# A nanobody against ribosomal protein uS15

The starting design is a 123-residue nanobody (VHH) that sits across helices and an adjoining loop of its target, small ribosomal subunit protein uS15. All structures and binding outcomes here are computed, and experiments might show something different.

Target sequence: MPLDAAVKKSIMAEYATSEGDTGSPEVQVAMLTQRIRDLTEHLKTHQHDHHSRRGLLLLVGQRRNLLKYMAKKDINRYRSIIERLGIRR

Starting design: AVQLQASGGGFVQPGGSLRLSCAASGFPFALRYMGWFRQAPGKEREFVSAINGDGDSTYYADSVKGRFTISRDNSKNTVYLQMNSLRAEDTATYYCAAGKRKDVRSPDGYDYWGQGTQVTVSS

Computed backbone of the complex, before any changes:
């Protein structure tokens, strides 16, 4: 599920690492996490929506890969974002 | 504007149950830790319970373990506290809060606070 523009703006404002940041790993992980949680809620009441279920799995994989990249580049930034968002290691 | 509206408090006999709700708006609710704190007159605000954004990590003060259950419904932007086996010492104003950091047990870990709801357990 794509994010509404207002939701994107709110996430960018909260998770930006610098002024005007729209694409840092932190913002991207937060965006993916919001989409994952939205799809998870959707699937609770639409359990036969196999398109959305496949989309959820793809988003989880994308987030995992981005978190792996963050951990390689700066372990402290990785630890900070997973703690902020409540993501299990 | 951020709003956290706690409700569900009231008067109850010892051993009774109450369910608190906290409705949130103005921030990305599903990305935040949510917590419940309480404060009795003349005492400092103390940690009660917290839950992560996914709802799969929950935290409890020792004094409430086994009696209170935190949950959340991200489709309704609401966090809940089910309080069973209530005791006189549970009497307090209960506050919900939204946090940015994993330090879920300290009030310093939370930057948005509700106005609270009163829970009174008659002795």

Numbering is sequential along each chain, with no antibody scheme. Residues belong to the binder unless marked as the target's.

In CDR1, P28 rests against target S10 and I11, and L31 nestles among target I11, Y15, A30, T33, Q34 and L85. The backbone of binder A30 hydrogen-bonds to target R37, R32 forms a salt bridge with target E14, and Y33 lies against target G86. In CDR2, N52 hydrogen-bonds to the backbone of target G86, while D54 and D56 pair with target R37 and R88, respectively. CDR3 places K102 against target E83 and K100 near the similarly charged target R84. Framework residues D73 and N74 sit by target E41.

## G53->E

The predicted consequence of G53->E is a loss of binding relative to the starting design, which remains the incumbent, or best design so far. G53 in CDR2 only grazes target R37. Glutamate could in principle pair with that arginine, but the variant has no reliable pose. A long acidic side chain may fit poorly beside D54 and D56.

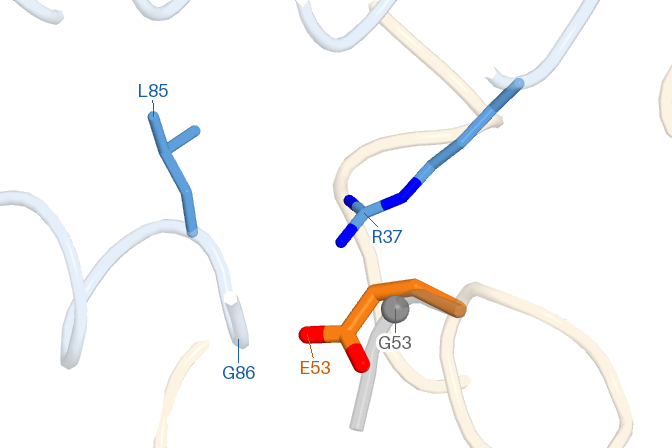
G53->E near target R37, L85 and G86, with the old side chain gray, the new one orange and target residues blue. Each close-up shows one of several predicted models, with close polar atoms joined by dashes; the text follows the consensus of the predictions, so the two can differ.

## R101->G and P107->L

The variant with R101->G and P107->L is predicted to engage the target more strongly than the incumbent, and both replacements carry forward. Neither original CDR3 residue makes a steady target contact. G101 now brushes target E83 and R84, L107 makes no steady contact, and D56 loses its salt bridge to target R88. These contacts do not explain the gain. Less positive charge near target R84, or a different loop shape, may contribute.

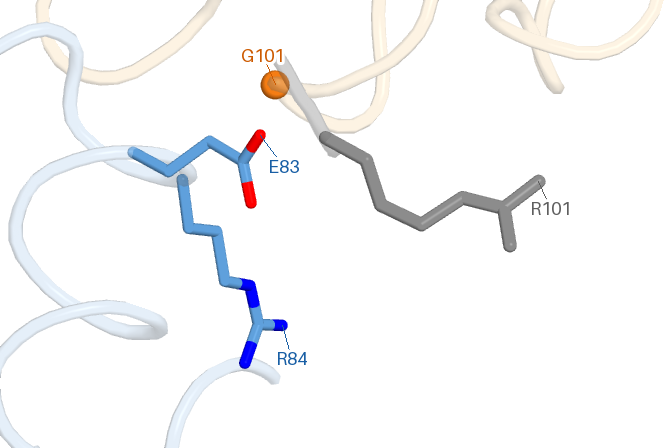
R101->G beside target E83 and R84.

## F27->R and L31->A

Once F27->R and L31->A are introduced, predicted binding becomes far weaker, and the incumbent stays. F27 only skims target S10, whereas L31 fills the pocket that includes target I11, Y15 and L85. The variant cannot be placed with confidence. Alanine probably leaves that nonpolar surface uncovered, though arginine at 27 could also disturb CDR1.

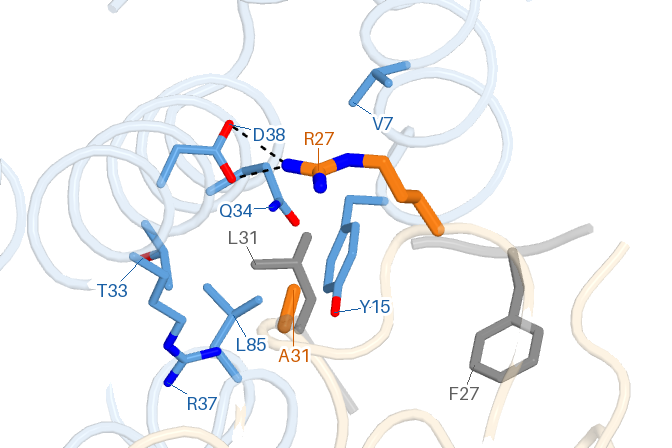
L31->A and F27->R with target V7, Y15, T33, Q34 and L85.

## K100->A and K102->G

Swap in K100->A and K102->G and the nanobody ends up a far weaker binder in the model, so neither is kept. In the incumbent, K100 lightly touches target R84 and K102 leans on target E83. No dependable pose emerges afterwards. Losing a lysine against that acidic residue may matter, as may loosening CDR3 with a second consecutive glycine.

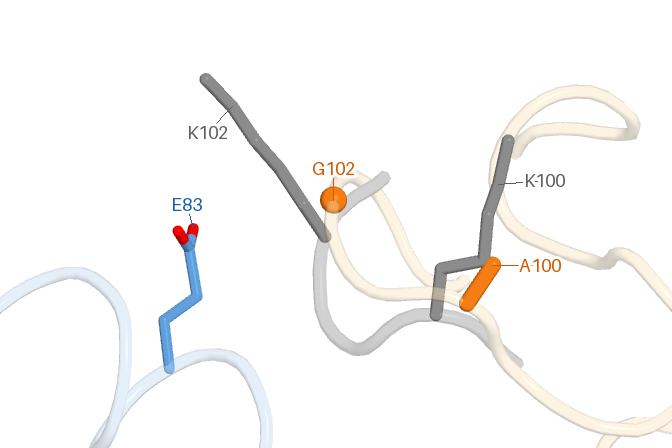
K102->G and K100->A near target E83, laid onto the earlier design's pose.

## L31->Q and Y33->K

Together, L31->Q and Y33->K sharply reduce predicted affinity and are dropped. The variant's binding geometry is uncertain, so any explanation rests on the old contacts. Glutamine would bring a polar amide into the largely nonpolar L31 pocket, while lysine would replace the flat ring against target G86 with a flexible, charged chain.

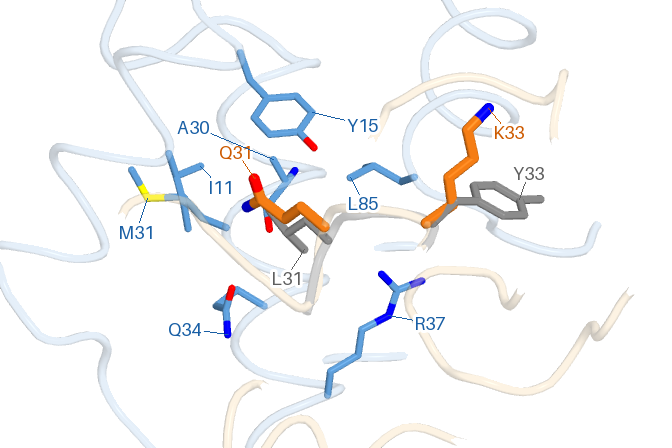
L31->Q and Y33->K laid onto the earlier design's pose, with target I11, Y15, Q34 and L85.

## A30->I and G101->N

The variant with A30->I and G101->N looks neither better nor worse in the predictions, and the incumbent is retained. Like alanine, I30 touches target R37 and hydrogen-bonds to it through the backbone, a bond that needs no particular side chain. N101 sits more fully against target R84, and K102 gains a backbone hydrogen bond with target E83, but N52 loses its bond to target G86. These changes may cancel.

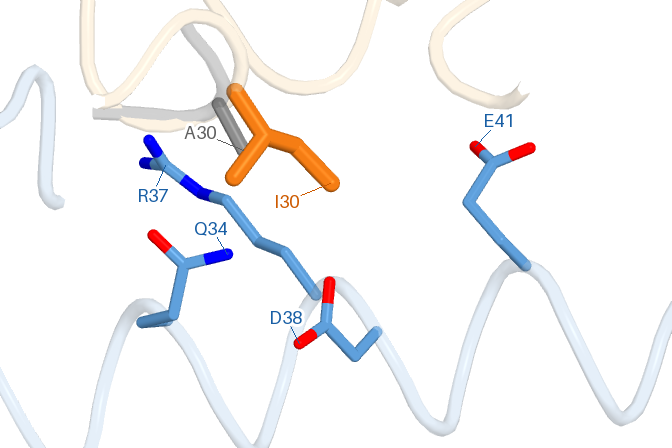
Binder A30->I beside target Q34, R37, D38 and E41.

## A30->W and L31->E

For A30->W with L31->E, the computed result is a large loss of binding, and both are discarded. No trustworthy pose replaces the old contacts with target R37 and the leucine pocket. Burying a carboxylate among nonpolar groups is usually costly, and tryptophan may be too bulky at a position that appears to accommodate isoleucine.

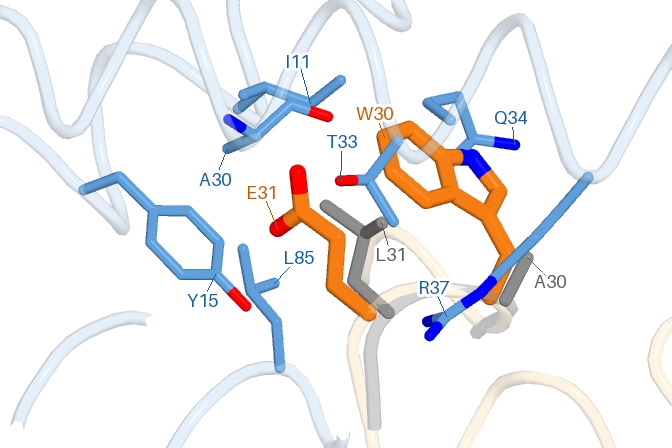
Binder L31->E and A30->W laid onto the earlier design's pose, with target I11, Y15, R37 and L85.

## P28->D and G101->L

The variant with P28->D and G101->L is expected to engage the target far less strongly, leaving the incumbent in place. Its pose is unresolved. Aspartate removes a rigid, nonpolar ring from target S10 and I11, while leucine adds bulk where glycine just reaches target E83 and R84. Either could be responsible.

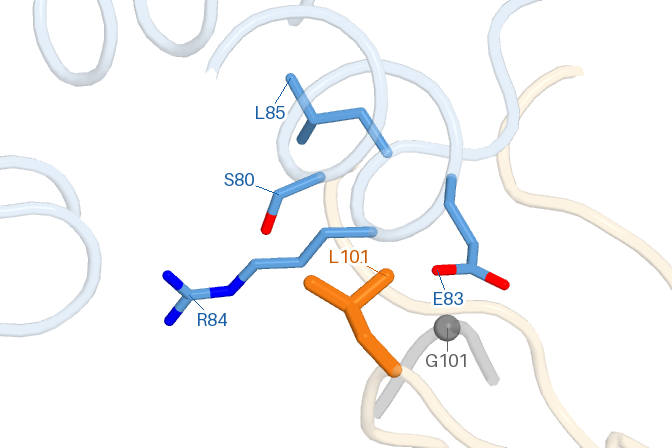
G101->L laid onto the earlier design's pose, near target S80, E83, R84 and L85.

## L31->I and N52->S

With L31->I and N52->S introduced, modelled binding becomes far weaker, and neither is adopted. Although both replacements are conservative, no convincing pose results. Isoleucine branches closer to the backbone than leucine and may fit poorly between target I11, Y15 and L85. Serine may be too short to reach target G86 as asparagine does.

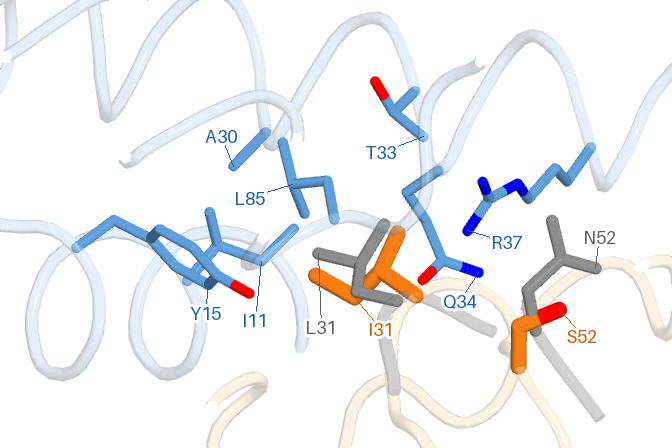
L31->I and N52->S with target I11, Y15, Q34, R37 and L85.

## G53->P and Y112->K

Swap in G53->P and Y112->K and the result is a stronger predicted binder, which becomes the incumbent. P53 presses against target R37, which glycine only grazes. In CDR3, K112 forms a salt bridge with target E14, where tyrosine has no steady contact. The new charge pair, a stiffer CDR2 or both may outweigh what is lost: A30 packing against target R37, N74 packing against target E41, and the N52 bond to target G86.

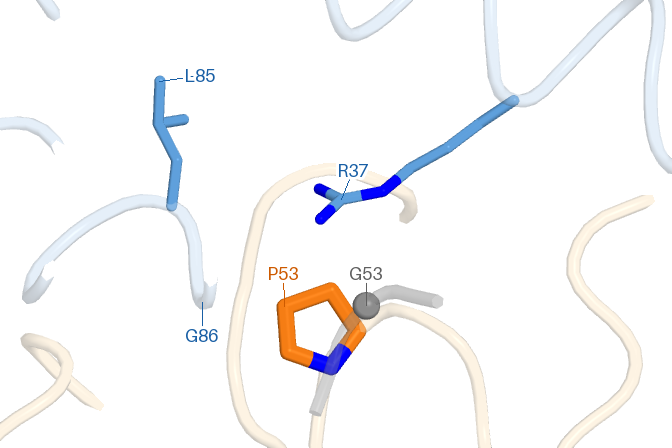
G53->P beside target R37, L85 and G86.

## G26->A and R32->I

The replacements G26->A and R32->I greatly reduce computed affinity and are not kept. In the incumbent, G26 hardly meets target S10, while R32 pairs with target E14. The variant has no reliable placement. Isoleucine cannot form that salt bridge, a plausible cause, although CDR1 may also need glycine's backbone freedom.

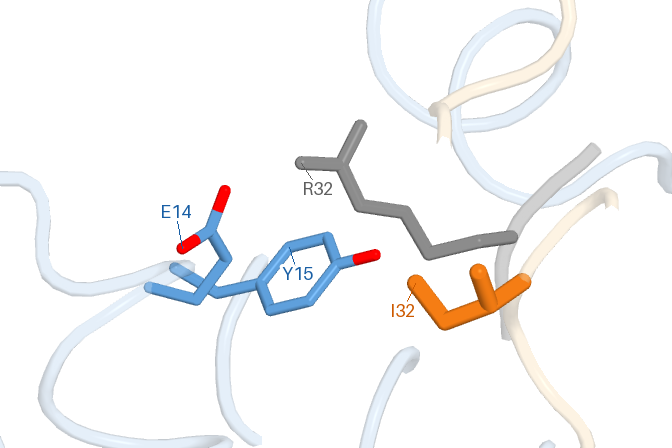
R32->I beside target E14 and Y15.

## L31->N and K100->Q

The variant with L31->N and K100->Q looks like a far worse binder in the model, so the incumbent stands. No clear pose is found. Asparagine is shorter and more polar than leucine, and probably a poor match for target I11, Y15 and L85. K100 has only a glancing contact with target R84, but its replacement may contribute too.

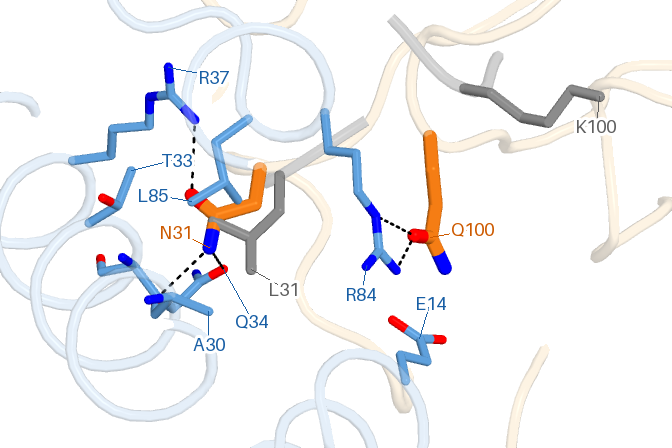
L31->N and K100->Q with target T33, Q34, R84 and L85.

## G26->Q and P53->Y

The predicted effect of G26->Q with P53->Y on complex formation is a large loss, and the pair is dropped. Q26 reaches target A6, and Y53 extends beyond proline's contact with target R37 to target L85 and G86. The pose shifts: A30 and N74 regain their packing and K102 forms a salt bridge with target E83, but P28 leaves target S10 and E14, and Y33 leaves target G86. Added bulk seems to displace more valuable contacts than it creates.

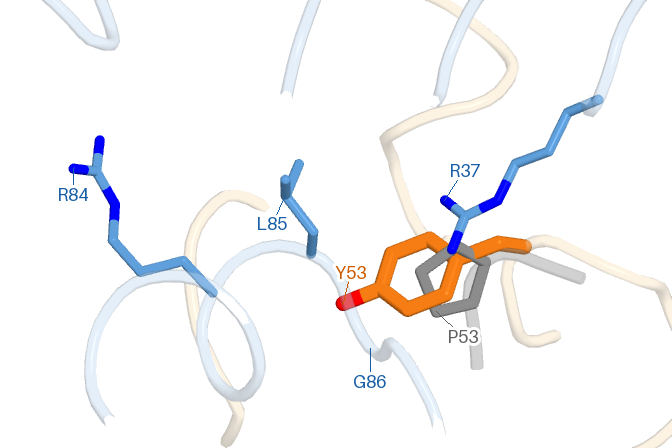
P53->Y with target R37, R84, L85 and G86.

## Y33->I and G101->N

The variant with Y33->I and G101->N engages the target far less strongly in the predictions and is set aside. I33 loses tyrosine's contact with target G86. N101 settles against target R84 and G86 and hydrogen-bonds to the former's backbone. Since G101->N also appears in an earlier neutral variant, the missing aromatic ring is the likelier cause.

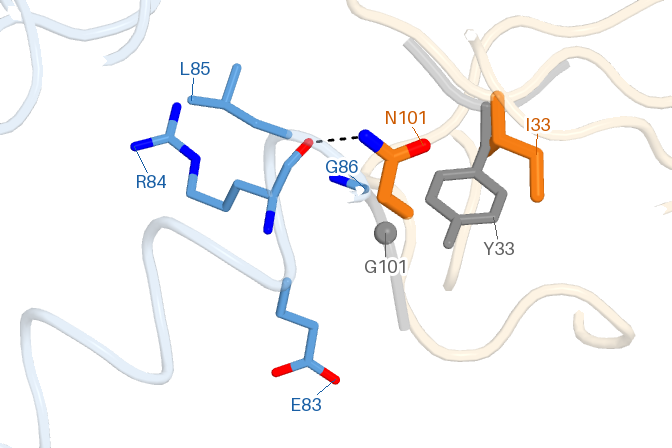
G101->N and Y33->I with target E83, R84, L85 and G86.

## A30->R and L31->F

Once A30->R and L31->F are in place, expected binding is far weaker, and the incumbent is unchanged. The variant adopts no dependable pose. Arginine would put a positive charge beside target R37, the backbone partner of binder A30. Phenylalanine keeps position 31 hydrophobic, but its ring may not fit the space leucine occupies.

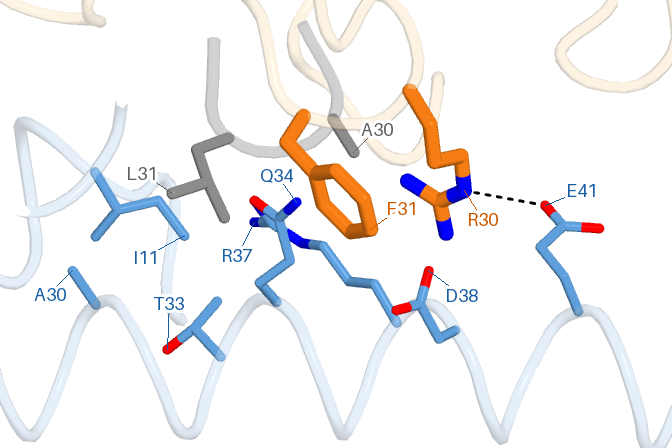
Binder L31->F and A30->R with target I11, T33, Q34, R37 and E41.

## P53->A and K100->G

Swap in P53->A and K100->G and predicted binding ends up far weaker, so neither carries forward. The new contacts are uncertain. Alanine removes the ring resting on target R37, and glycine removes a side chain that just touches target R84. Both also free the backbone, which may leave CDR2 and CDR3 less well organized.

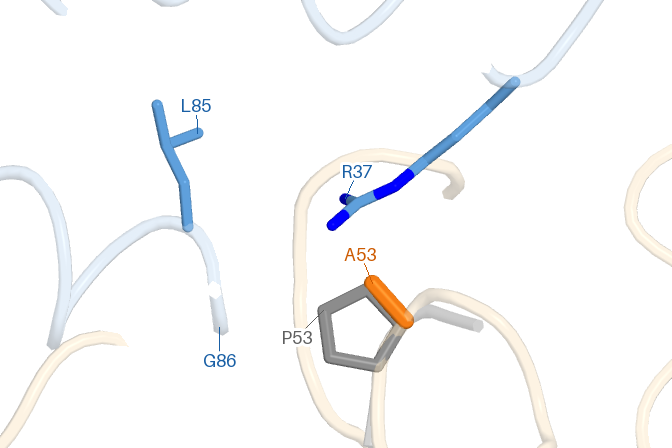
P53->A near target R37, L85 and G86.

## N52->H

The N52->H replacement enhances predicted affinity and gives the new incumbent. By this stage N52 has no steady target contact. Histidine restores the hydrogen bond to the backbone of target G86, lies against target G86 and R88, and hydrogen-bonds to that arginine. D56 also recovers its salt bridge with target R88. The gain belongs to this single replacement, probably because the ring supplies both packing surface and hydrogen bonds to the target loop.

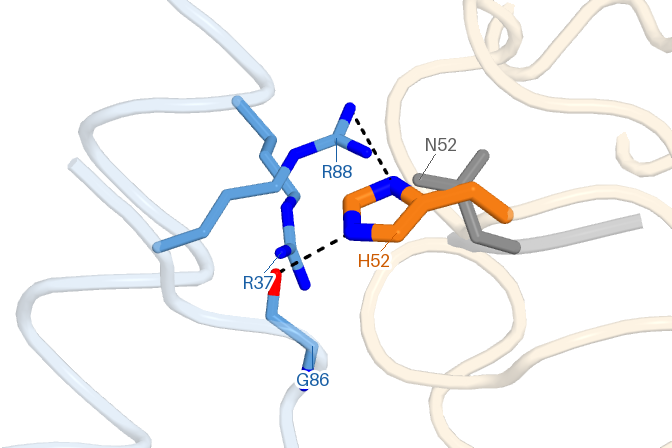
N52->H with target R37, G86 and R88.

## Y33->A

The Y33->A variant looks like a far worse binder than the incumbent in the model and is rejected. Alanine loses the contact with target G86, while target R88 loses its packing against H52 and its salt bridge with D56. This isolates the importance of Y33. Glycine leaves the target backbone exposed to a flat ring, and tyrosine may also steady the neighboring CDR2 contacts.

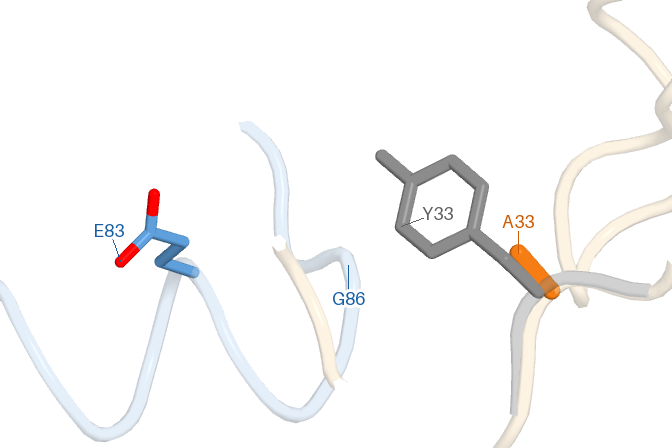
Y33->A beside target E83 and G86.

## F27->L and D56->S

The computed consequence of F27->L with D56->S is a loss of binding, and the incumbent stays. Leucine skims target S10 and E14 much as phenylalanine does. S56 trades a salt bridge with target R88 for a hydrogen bond, H52 stops packing against that arginine, and D54 loses its bridge to target R37. Weaker charge pairing probably outweighs any relief as D73 moves away from target E41.

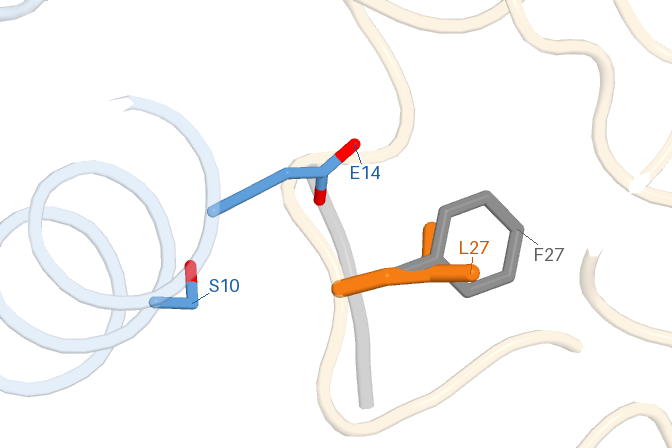
F27->L beside target S10 and E14.

## The final design

The best design combines N52->H, G53->P, R101->G, P107->L and Y112->K. It is predicted to bind far better than the start, with a confidently modelled interface.

Final sequence: AVQLQASGGGFVQPGGSLRLSCAASGFPFALRYMGWFRQAPGKEREFVSAIHPDGDSTYYADSVKGRFTISRDNSKNTVYLQMNSLRAEDTATYYCAAGKGKDVRSLDGYDKWGQGTQVTVSS

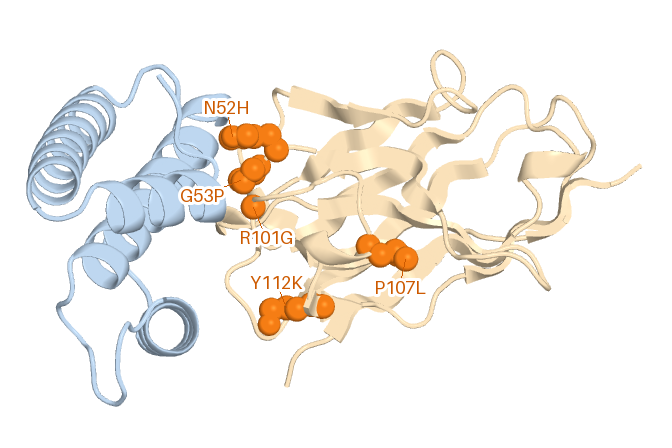
The final complex, with the target pale blue, the binder pale orange and side chains that differ from the start as orange spheres.

## What this target wants from a binder

In CDR1, the predictions favor leucine at 31, in the pocket lined by target I11, Y15 and L85, and tyrosine at 33, against target G86. Y33 has direct support from a single replacement. Every variant at 31 fares far worse, whether smaller, polar, branched differently or aromatic, though each carries a second replacement. Position 30 bonds through its backbone and appears to accept alanine or isoleucine.

In CDR2, they favor histidine at 52 against target G86 and R88, compact proline at 53 against target R37, and aspartates at 54 and 56 to pair with those arginines. Elsewhere, the favored design has P28 against the target helix, positive side chains at 32 and 112 facing target E14, and lysines flanking glycine at 101. Apart from H52, these preferences rest on paired replacements or contacts alone.

The predictions argue against changing L31, removing the ring at 33, putting an acid or a bulky ring at 53, and giving up the salt bridges to target E14 and R88. Extra contacts appear to offer little when they come at the cost of this arrangement.